The binder covered a largely helical surface of an archaeal sensor histidine kinase, where exposed aromatic side chains lay among polar and charged ones.

Target sequence: MAFTSASLDELLEMIGPEISSEEHVLTSTDDCNLWVRQYTGRVVEPMLSKIEGIADIMEIVSPLQHALDNTYHRAYDSEQGREVKVRHVFGQKGYLVQIIDEGKGFEPEPIIKAFQEGKEQRYAHYNYNGWMFRTLNKNDILARIDSSTKPPTGTTVSIAYLYKTP

Starting binder, a 67-residue minibinder: MTEEELLDGVEKLLGMAAQEPAAIEKAVRAFIDTASPSDRETVREILEEAGMPDNPAVDILYKVLDE

Computed backbone of the complex, before any changes:
């Protein structure tokens, strides 16, 4: 399963040498929604034709929205004012986006294994967004989920997209 | 529609939470218009498990399903 077979270092290597990166800090649901709309127009639309295996813009936007819902609805229990960081790394061969929170965390490995084995059917959960796992797993998205319930607590979802080979 | 197809449809609509409400409603109506009465019952069960009461797509789905 692609989203669980690569380390963060491997994802960064797959997108090639870094050209640039940027980071945004979001502190509310309204900030997240506005950022998604701006990201769609600024980053995704101009690059869509370059991305391998993607035909529709929502194939990128929907997994991103579910990763953001994981932070707001689960990590922070819909509490406003908590910090969500979005890091965007532009490489020579692709790009990677990271959704970073400082929430309570969870243990992703048993959940990932359950989805891979077809055993996990829960989409609502106190600690995580099951729709995020479904989307990443069924679409074989290059992604990694790192999370800690021990201080410093929090979750980082890293999603990578590769450019078409010339 | 199969259950997997209904889950794919709901997942896509829930992923539209940041989009304009009119765009969400258009997509919801297009999805529901293709659904049989038993498909619509399955969609309700899926939404009960979604756990996203503040997602505007959920509100719009329930509104359209209740018509």
């Amino acid at each position: 399963m692609a989203f669980t077979s690569a380390s963060l270092d491997e994802l960064l290597e797959m997108i090639g040498p870094e050209i640039s990166s940027e980071e945004h800090v979001l502190t509310s649901t309204d900030d997240c929604n506005l950022w998604v709309r701006q990201y769609t127009g600024r980053v995704v639309e101009p690059m869509l034709s370059k991305i391998e295996g993607i035909a529709d813009i929502m194939e990128i936007v929907s997994p991103l929205q579910h990763a953001l819902d994981n932070t707001y609805h689960r990590a922070y229990d819909s509490e406003q004012g908590r910090e969500v960081k979005v890091r965007h790394v532009f490489g020579q061969k692709g790009y990677l986006v990271q959704i970073i929170d400082e929430g309570k965390g969870f243990e992703p490995e048993p959940i990932i294994k359950a989805f891979q084995e077809g055993k996990e059917q829960r989409y609502a959960h106190y600690n995580y967004n099951g729709w995020m796992f479904r989307t990443l797993n069924k679409n074989d998205i290059l992604a990694r989920i790192d999370s800690s319930t021990k201080p410093p607590t929090g979750t980082t979802v890293s999603i990578a997209y590769l450019y078409k080979t010339p | 529609m199969t259950e997997e197809e209904l889950l794919d449809g709901v997942e896509k609509l829930l992923g539209m939470a940041a989009q304009e409400p009119a765009a969400i409603e258009k997509a919801v109506r297009a999805f529901i218009d293709t659904a049989s009465p038993s498909d619509r019952e399955t969609v309700r069960e899926i939404l009960e498990e979604a756990g996203m009461p503040d997602n505007p797509a959920v509100d719009i789905l329930y509104k359209v399903l209740d018509e």

In the starting design, binder helices 1 and 3 flanked target W131, and the loop after helix 1 reached target N33, V36 and R37. All structures and outcomes described here were computed, and none was measured experimentally. Each candidate carried edits to the working design, the best binder up to that point, and was compared with it.

## Candidate 1: K12R + A18P

Binder K12 had no consistent partner, while A18 rested against target N33 and V36 and hydrogen-bonded to R37 through its backbone. The candidate ranked lower. No reliable complex was modelled. Proline may have distorted the loop, although the two edits were not separated.

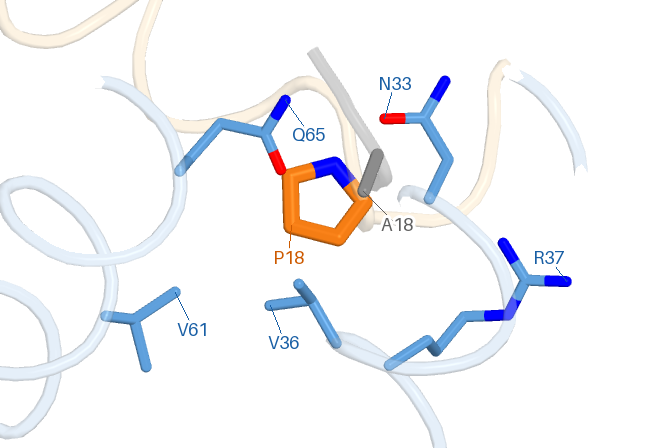
A18P beside target N33, V36 and R37, with the old side chain gray, the new one orange and target residues blue. Dashes in these pictures mark polar contacts in a single prediction; the text follows the consensus of the predictions, so the two can differ.

## Candidate 2: E4K + G51D

Binder E4 formed a salt bridge with target R134, and the G51 backbone hydrogen-bonded to target R74. Predicted binding was essentially unchanged, and neither edit was kept. K4 only grazed R134, while D51 preserved the backbone bond. The E4 salt bridge appeared dispensable, unless other changes offset its loss.

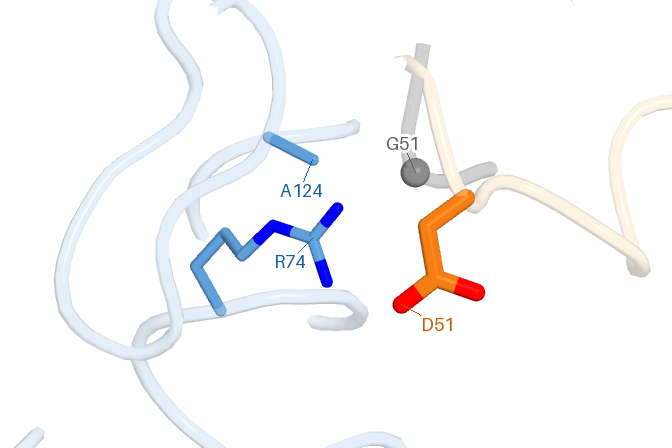
G51D with target R74 and A124.

## Candidate 3: A18V

Binder A18 sat against target N33 and V36, with its backbone bonded to R37. Valine scored far below the working design. The binder could not be placed with confidence, suggesting that this site had too little room for a branched side chain.

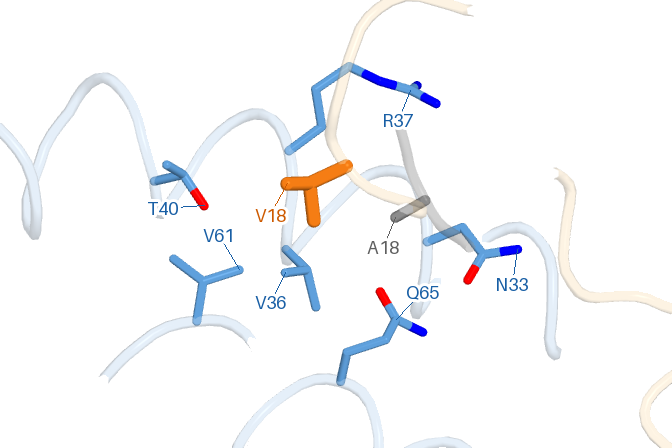
A18V among target N33, V36, R37 and Q65.

## Candidate 4: M52W

Binder M52, in the loop after helix 3, lay against target W131. The candidate ranked about level and was not adopted. W52 contacted target H73 and N129 instead, and the G51 bond to target R74 disappeared. The larger ring seemed to trade contacts without net gain.

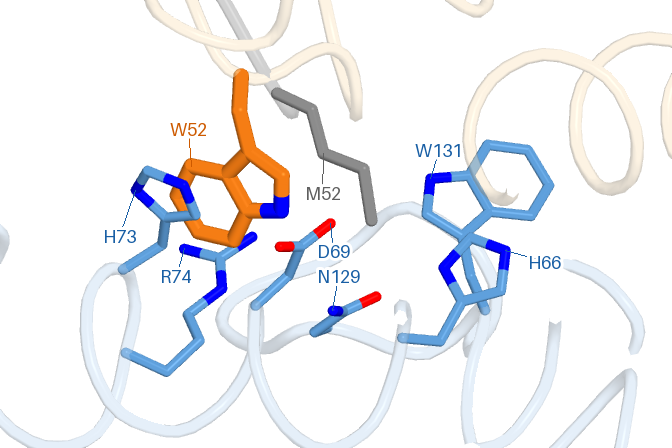
M52W with target H73, N129 and W131.

## Candidate 5: L7E + A17L

Binder L7 made nonpolar contact with target Y123 and W131, and A17 touched target Q65. Predicted binding was greatly reduced. No dependable pose emerged. Placing a charge against aromatic rings was a plausible cause, but A17L could have contributed.

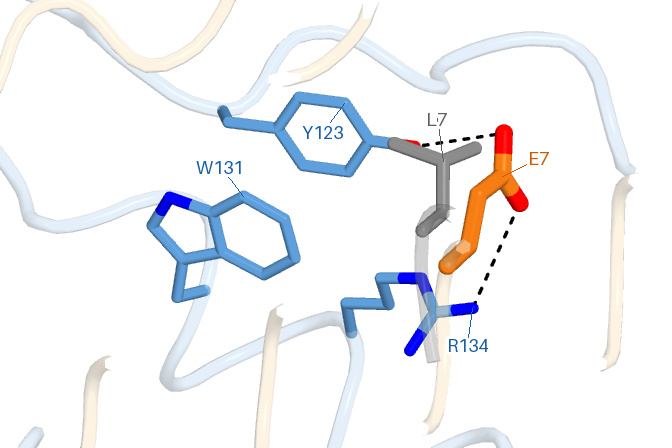
L7E near target Y123, W131 and R134.

## Candidate 6: E11Q + G15A

Binder E11 hydrogen-bonded to target S62, T135 and, through its backbone, H66, and also leaned on W131. G15 lay lightly against the target helix around S62. The pair was predicted to weaken binding. Q11 bonded to target R134 and T135 but no longer to S62, which A15 now touched. The added methyl may have crowded the two helices, though either edit could have been responsible.

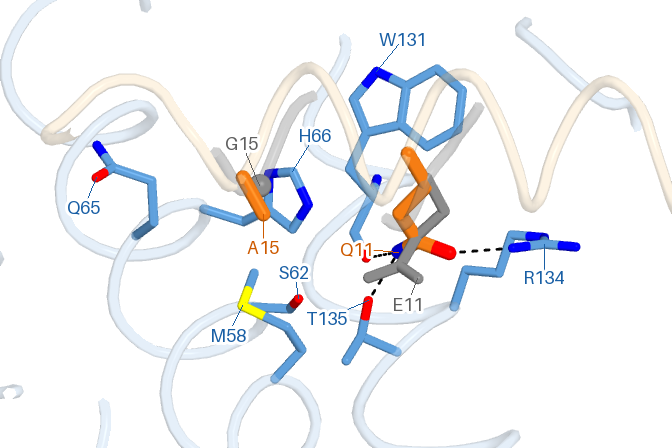
E11Q + G15A with target S62, H66, W131, R134 and T135.

## Candidate 7: E4Y

Binder E4 was paired with target R134. With tyrosine there, the design ranked lower. Y4 merely brushed target R134 and K138, and binder D8 also lost its salt bridge to R134. Since candidate 2 had tolerated losing E4, the wider disturbance was the likelier cause.

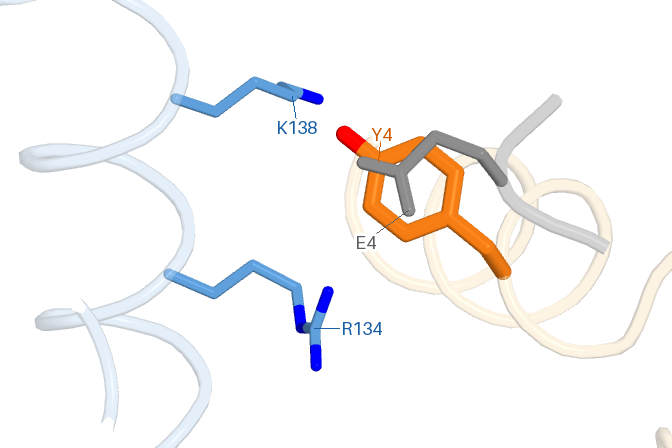
E4Y beside target R134 and K138.

## Candidate 8: A17K + A18V

These neighbouring binder alanines touched target Q65 (A17) and N33, V36 and R37 (A18). The candidate scored far below the working design. Its placement on the target was uncertain. A18V had done the same alone, so little could be learned about the lysine.

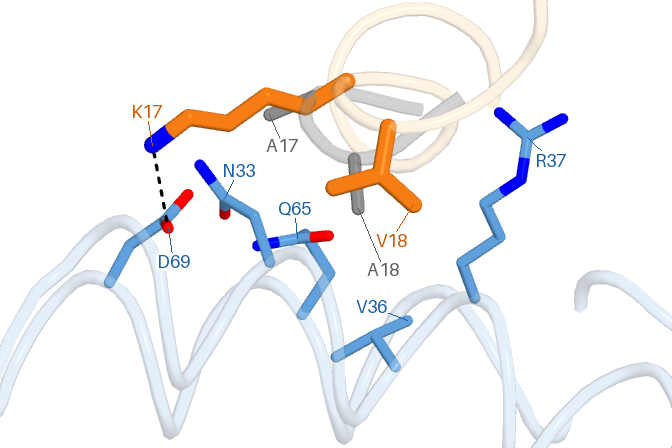
A17K + A18V with target N33, V36, R37, Q65 and D69.

## Candidate 9: E4Y + A18M

The edits replaced binder E4, a partner of target R134, and A18, next to target N33 and V36. Together they were predicted to weaken binding sharply. No trustworthy complex resulted. E4Y alone had cost less, suggesting that methionine was too bulky for position 18.

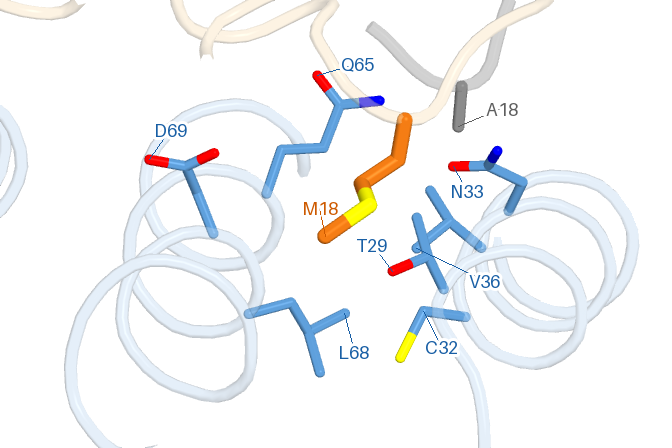
A18M among target N33, V36, Q65 and D69.

## Candidate 10: A17L + M52A

Binder A17 touched target Q65, and M52 covered part of target W131. Predicted binding was reduced. L17 still met Q65, while A52 touched target H73 instead of W131. New salt bridges from binder E3 and E49 to target R122 accompanied the loss of E4's bridge to R134. Lost nonpolar surface at position 52 may have mattered, but neither edit was isolated.

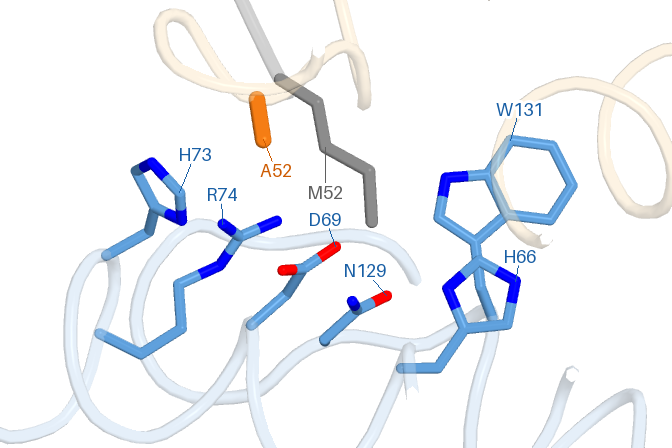
M52A with target H73 and W131.

## Candidate 11: M16F + A18S

Binder M16 only skimmed target M58, and A18 adjoined target N33, V36 and R37. The candidate ranked higher and became the working design. F16 settled against target I57, M58 and V61, a nonpolar patch suited to an aromatic ring. S18 added hydrogen bonds to target N33 and Q65, apparently staying small enough to fit. Binder K12 also gained a salt bridge with target E59. Either edit, or both, could explain the gain.

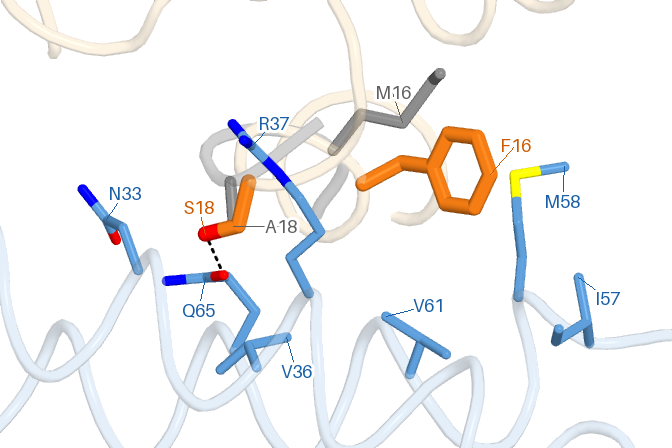
M16F + A18S with target N33, V36, I57, M58, V61 and Q65.

## Candidate 12: L7E + A50I

Binder L7 contacted target Y123 and W131, and A50, on helix 3, also touched W131. The result ranked far lower. E7 left those rings for a hydrogen bond to target H125 and a salt bridge with R134, which binder E4 lost. I50 remained against W131. Charge at position 7 or crowding at position 50 may have been responsible.

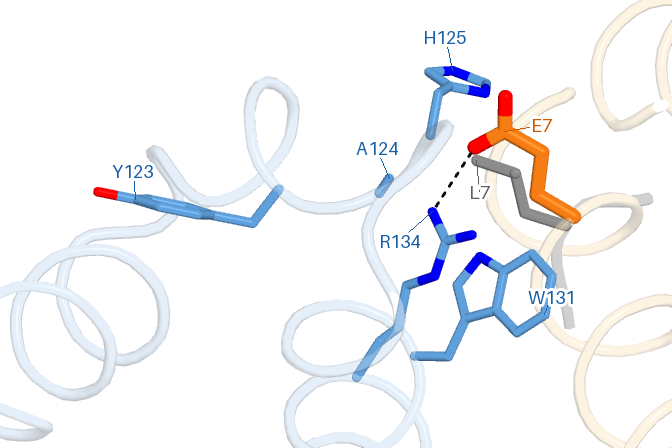
L7E with target Y123, H125, W131 and R134.

## Candidate 13: L14Y + G15Y

Binder L14 lay on target W131, and G15 faced target V61, S62, Q65 and H66 with only light contact. Predicted binding fell steeply. The modelled complex was unreliable. A ring in place of glycine probably kept the helices apart, although L14Y may have added to the loss.

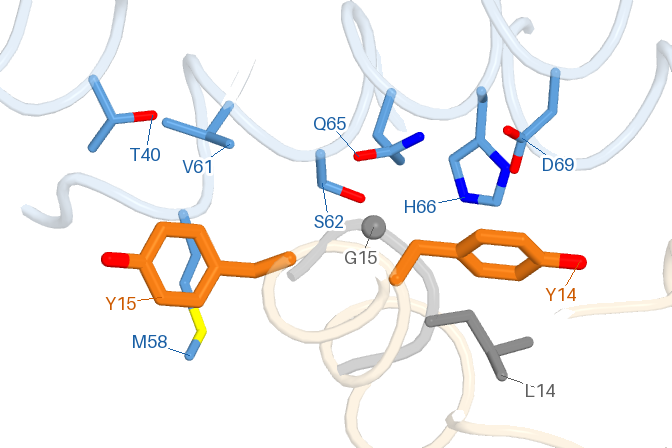
L14Y + G15Y with target V61, S62, Q65 and H66.

## Candidate 14: A50M

Binder A50 set its methyl group against target W131. Methionine scored far below it. M50 touched target Y126 as well as W131, while binder E11 lost a salt bridge with target K138. The contacts did not explain so large a drop, but together with candidate 12 it suggested limited room at position 50.

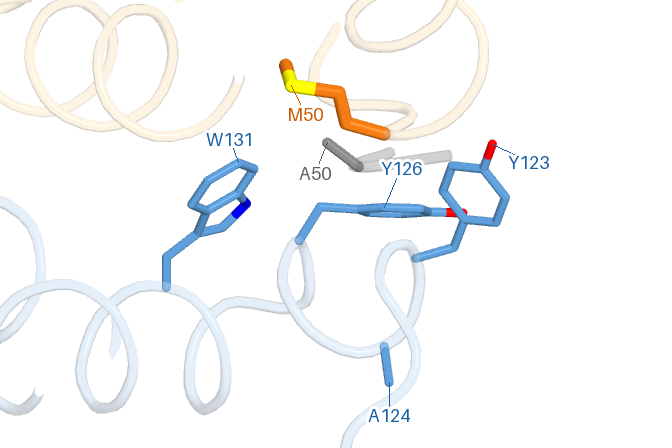
A50M beside target Y126 and W131.

## Candidate 15: A23R

Binder A23, on helix 2, had no lasting contact with the target. Arginine was predicted to strengthen binding and was carried forward. R23 formed a salt bridge with target E45, and binder A27 gained contact with target M58. The long, positive side chain probably helped by reaching an acid that alanine could not.

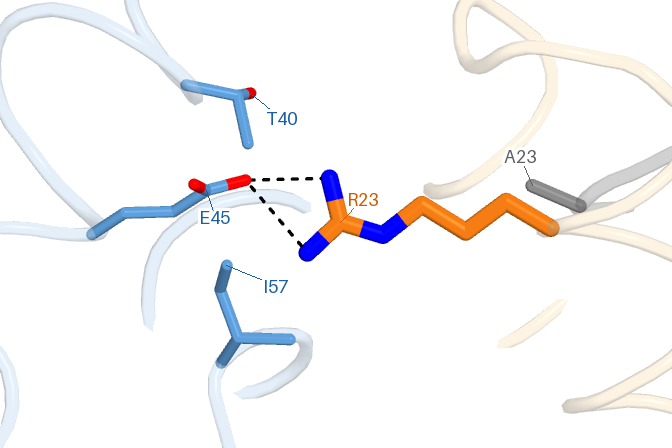
A23R with target T40, E45 and I57.

## Candidate 16: L7Y + F16N

Binder L7 now lay against target W131 and R134, and F16 covered target I57, M58 and V61. The candidate ranked far lower. The binder shifted on the target, and Y7 hydrogen-bonded to the backbone of target A124. N16 retained only M58, and binder K12 lost its salt bridge to target E59. A small polar residue probably suited the nonpolar patch poorly, though Y7 might also have driven the shift.

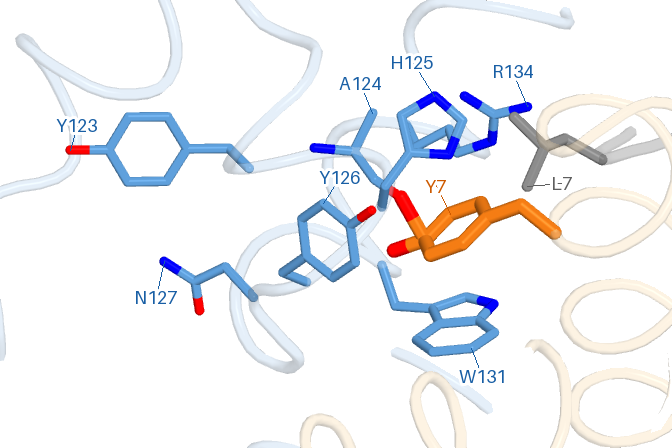
L7Y with target A124, H125, W131 and R134.

## Candidate 17: E11I + A17Y

Binder E11 formed salt bridges with target R134 and K138, contacted W131 and T135, and bonded through its backbone to H66. A17 no longer had a regular partner. Predicted binding was improved, and both edits joined the working design. I11 gave up the salt bridges but kept the backbone bond and lay against the H66 and W131 rings. Y17 contacted and hydrogen-bonded to target N33, Q65 and D69. Better nonpolar packing, the tyrosine's polar bonds, or both probably outweighed the lost charge pairs.

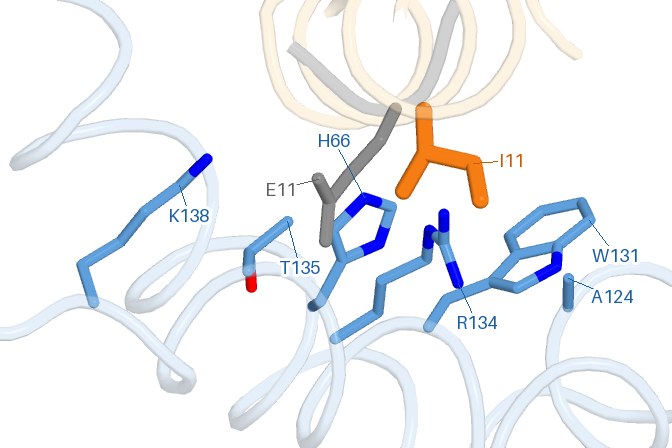
E11I with target H66, W131, R134 and K138.

## Candidate 18: G15F + F16M

Binder G15 lightly faced the target helix from V61 to H66, and F16 lay on target I57, M58 and V61. The candidate scored far below the working design. It yielded no credible pose. Methionine had been accommodated at position 16 in the starting design, so a clash from F15 was the more likely cause.

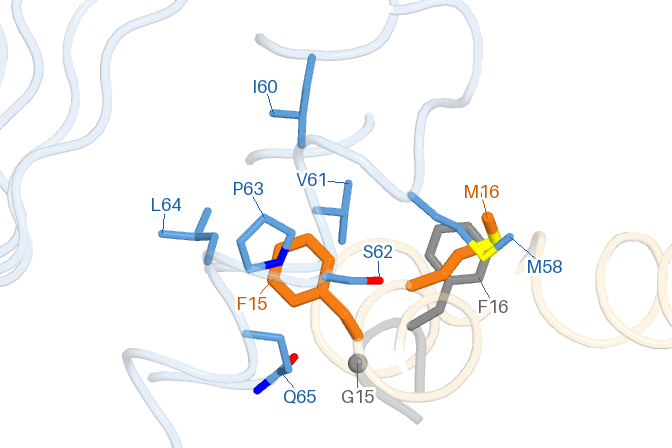
G15F + F16M laid onto the earlier design's pose, with target M58, V61, S62 and Q65.

## The final design

The best design was candidate 17, which carried E11I + M16F + A17Y + A18S + A23R. It ranked far higher than the starting design, and its interface was predicted with confidence.

Final sequence: MTEEELLDGVIKLLGFYSQEPARIEKAVRAFIDTASPSDRETVREILEEAGMPDNPAVDILYKVLDE

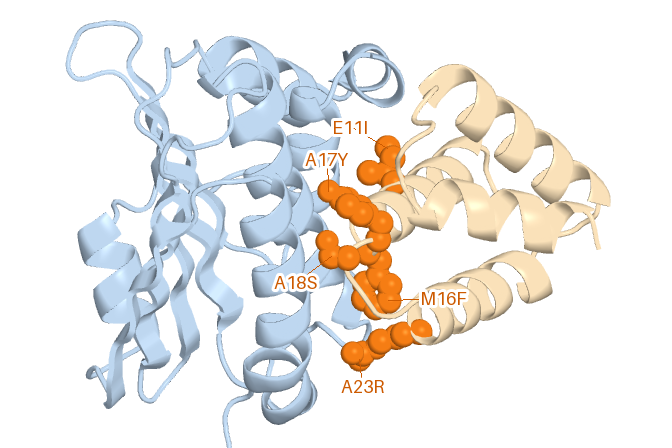
The final complex, with the target pale blue, the binder pale orange and side chains that differ from the start as orange spheres.

## What the predictions favored

The predictions favored nonpolar cover on two target patches. Binder I11, L14, A50 and M52 surrounded target W131, while F16 covered target I57, M58 and V61, with L13 and A27 also meeting M58. Hydrogen-bonding side chains suited the polar patch at target N33, Q65 and D69, as supplied by binder Y17 and the small S18. Of the retained edits, only A23R was tested alone, so the others were supported as pairs.

Complementary charges completed the modelled interface. Binder R23 paired with target E45, K12 with target D56 and E59, and E4 and D8 with target R134, although E4 also lay near the like charge of target E120.

The predictions argued against bulk where the chains approached closely. Every candidate that replaced binder G15, enlarged A50, or put proline, valine or methionine at position 18 ranked lower. So did those with glutamate or tyrosine in place of L7 or asparagine in place of F16. Many of these edits had a partner, and the clearest single-edit warnings were A18V and A50M.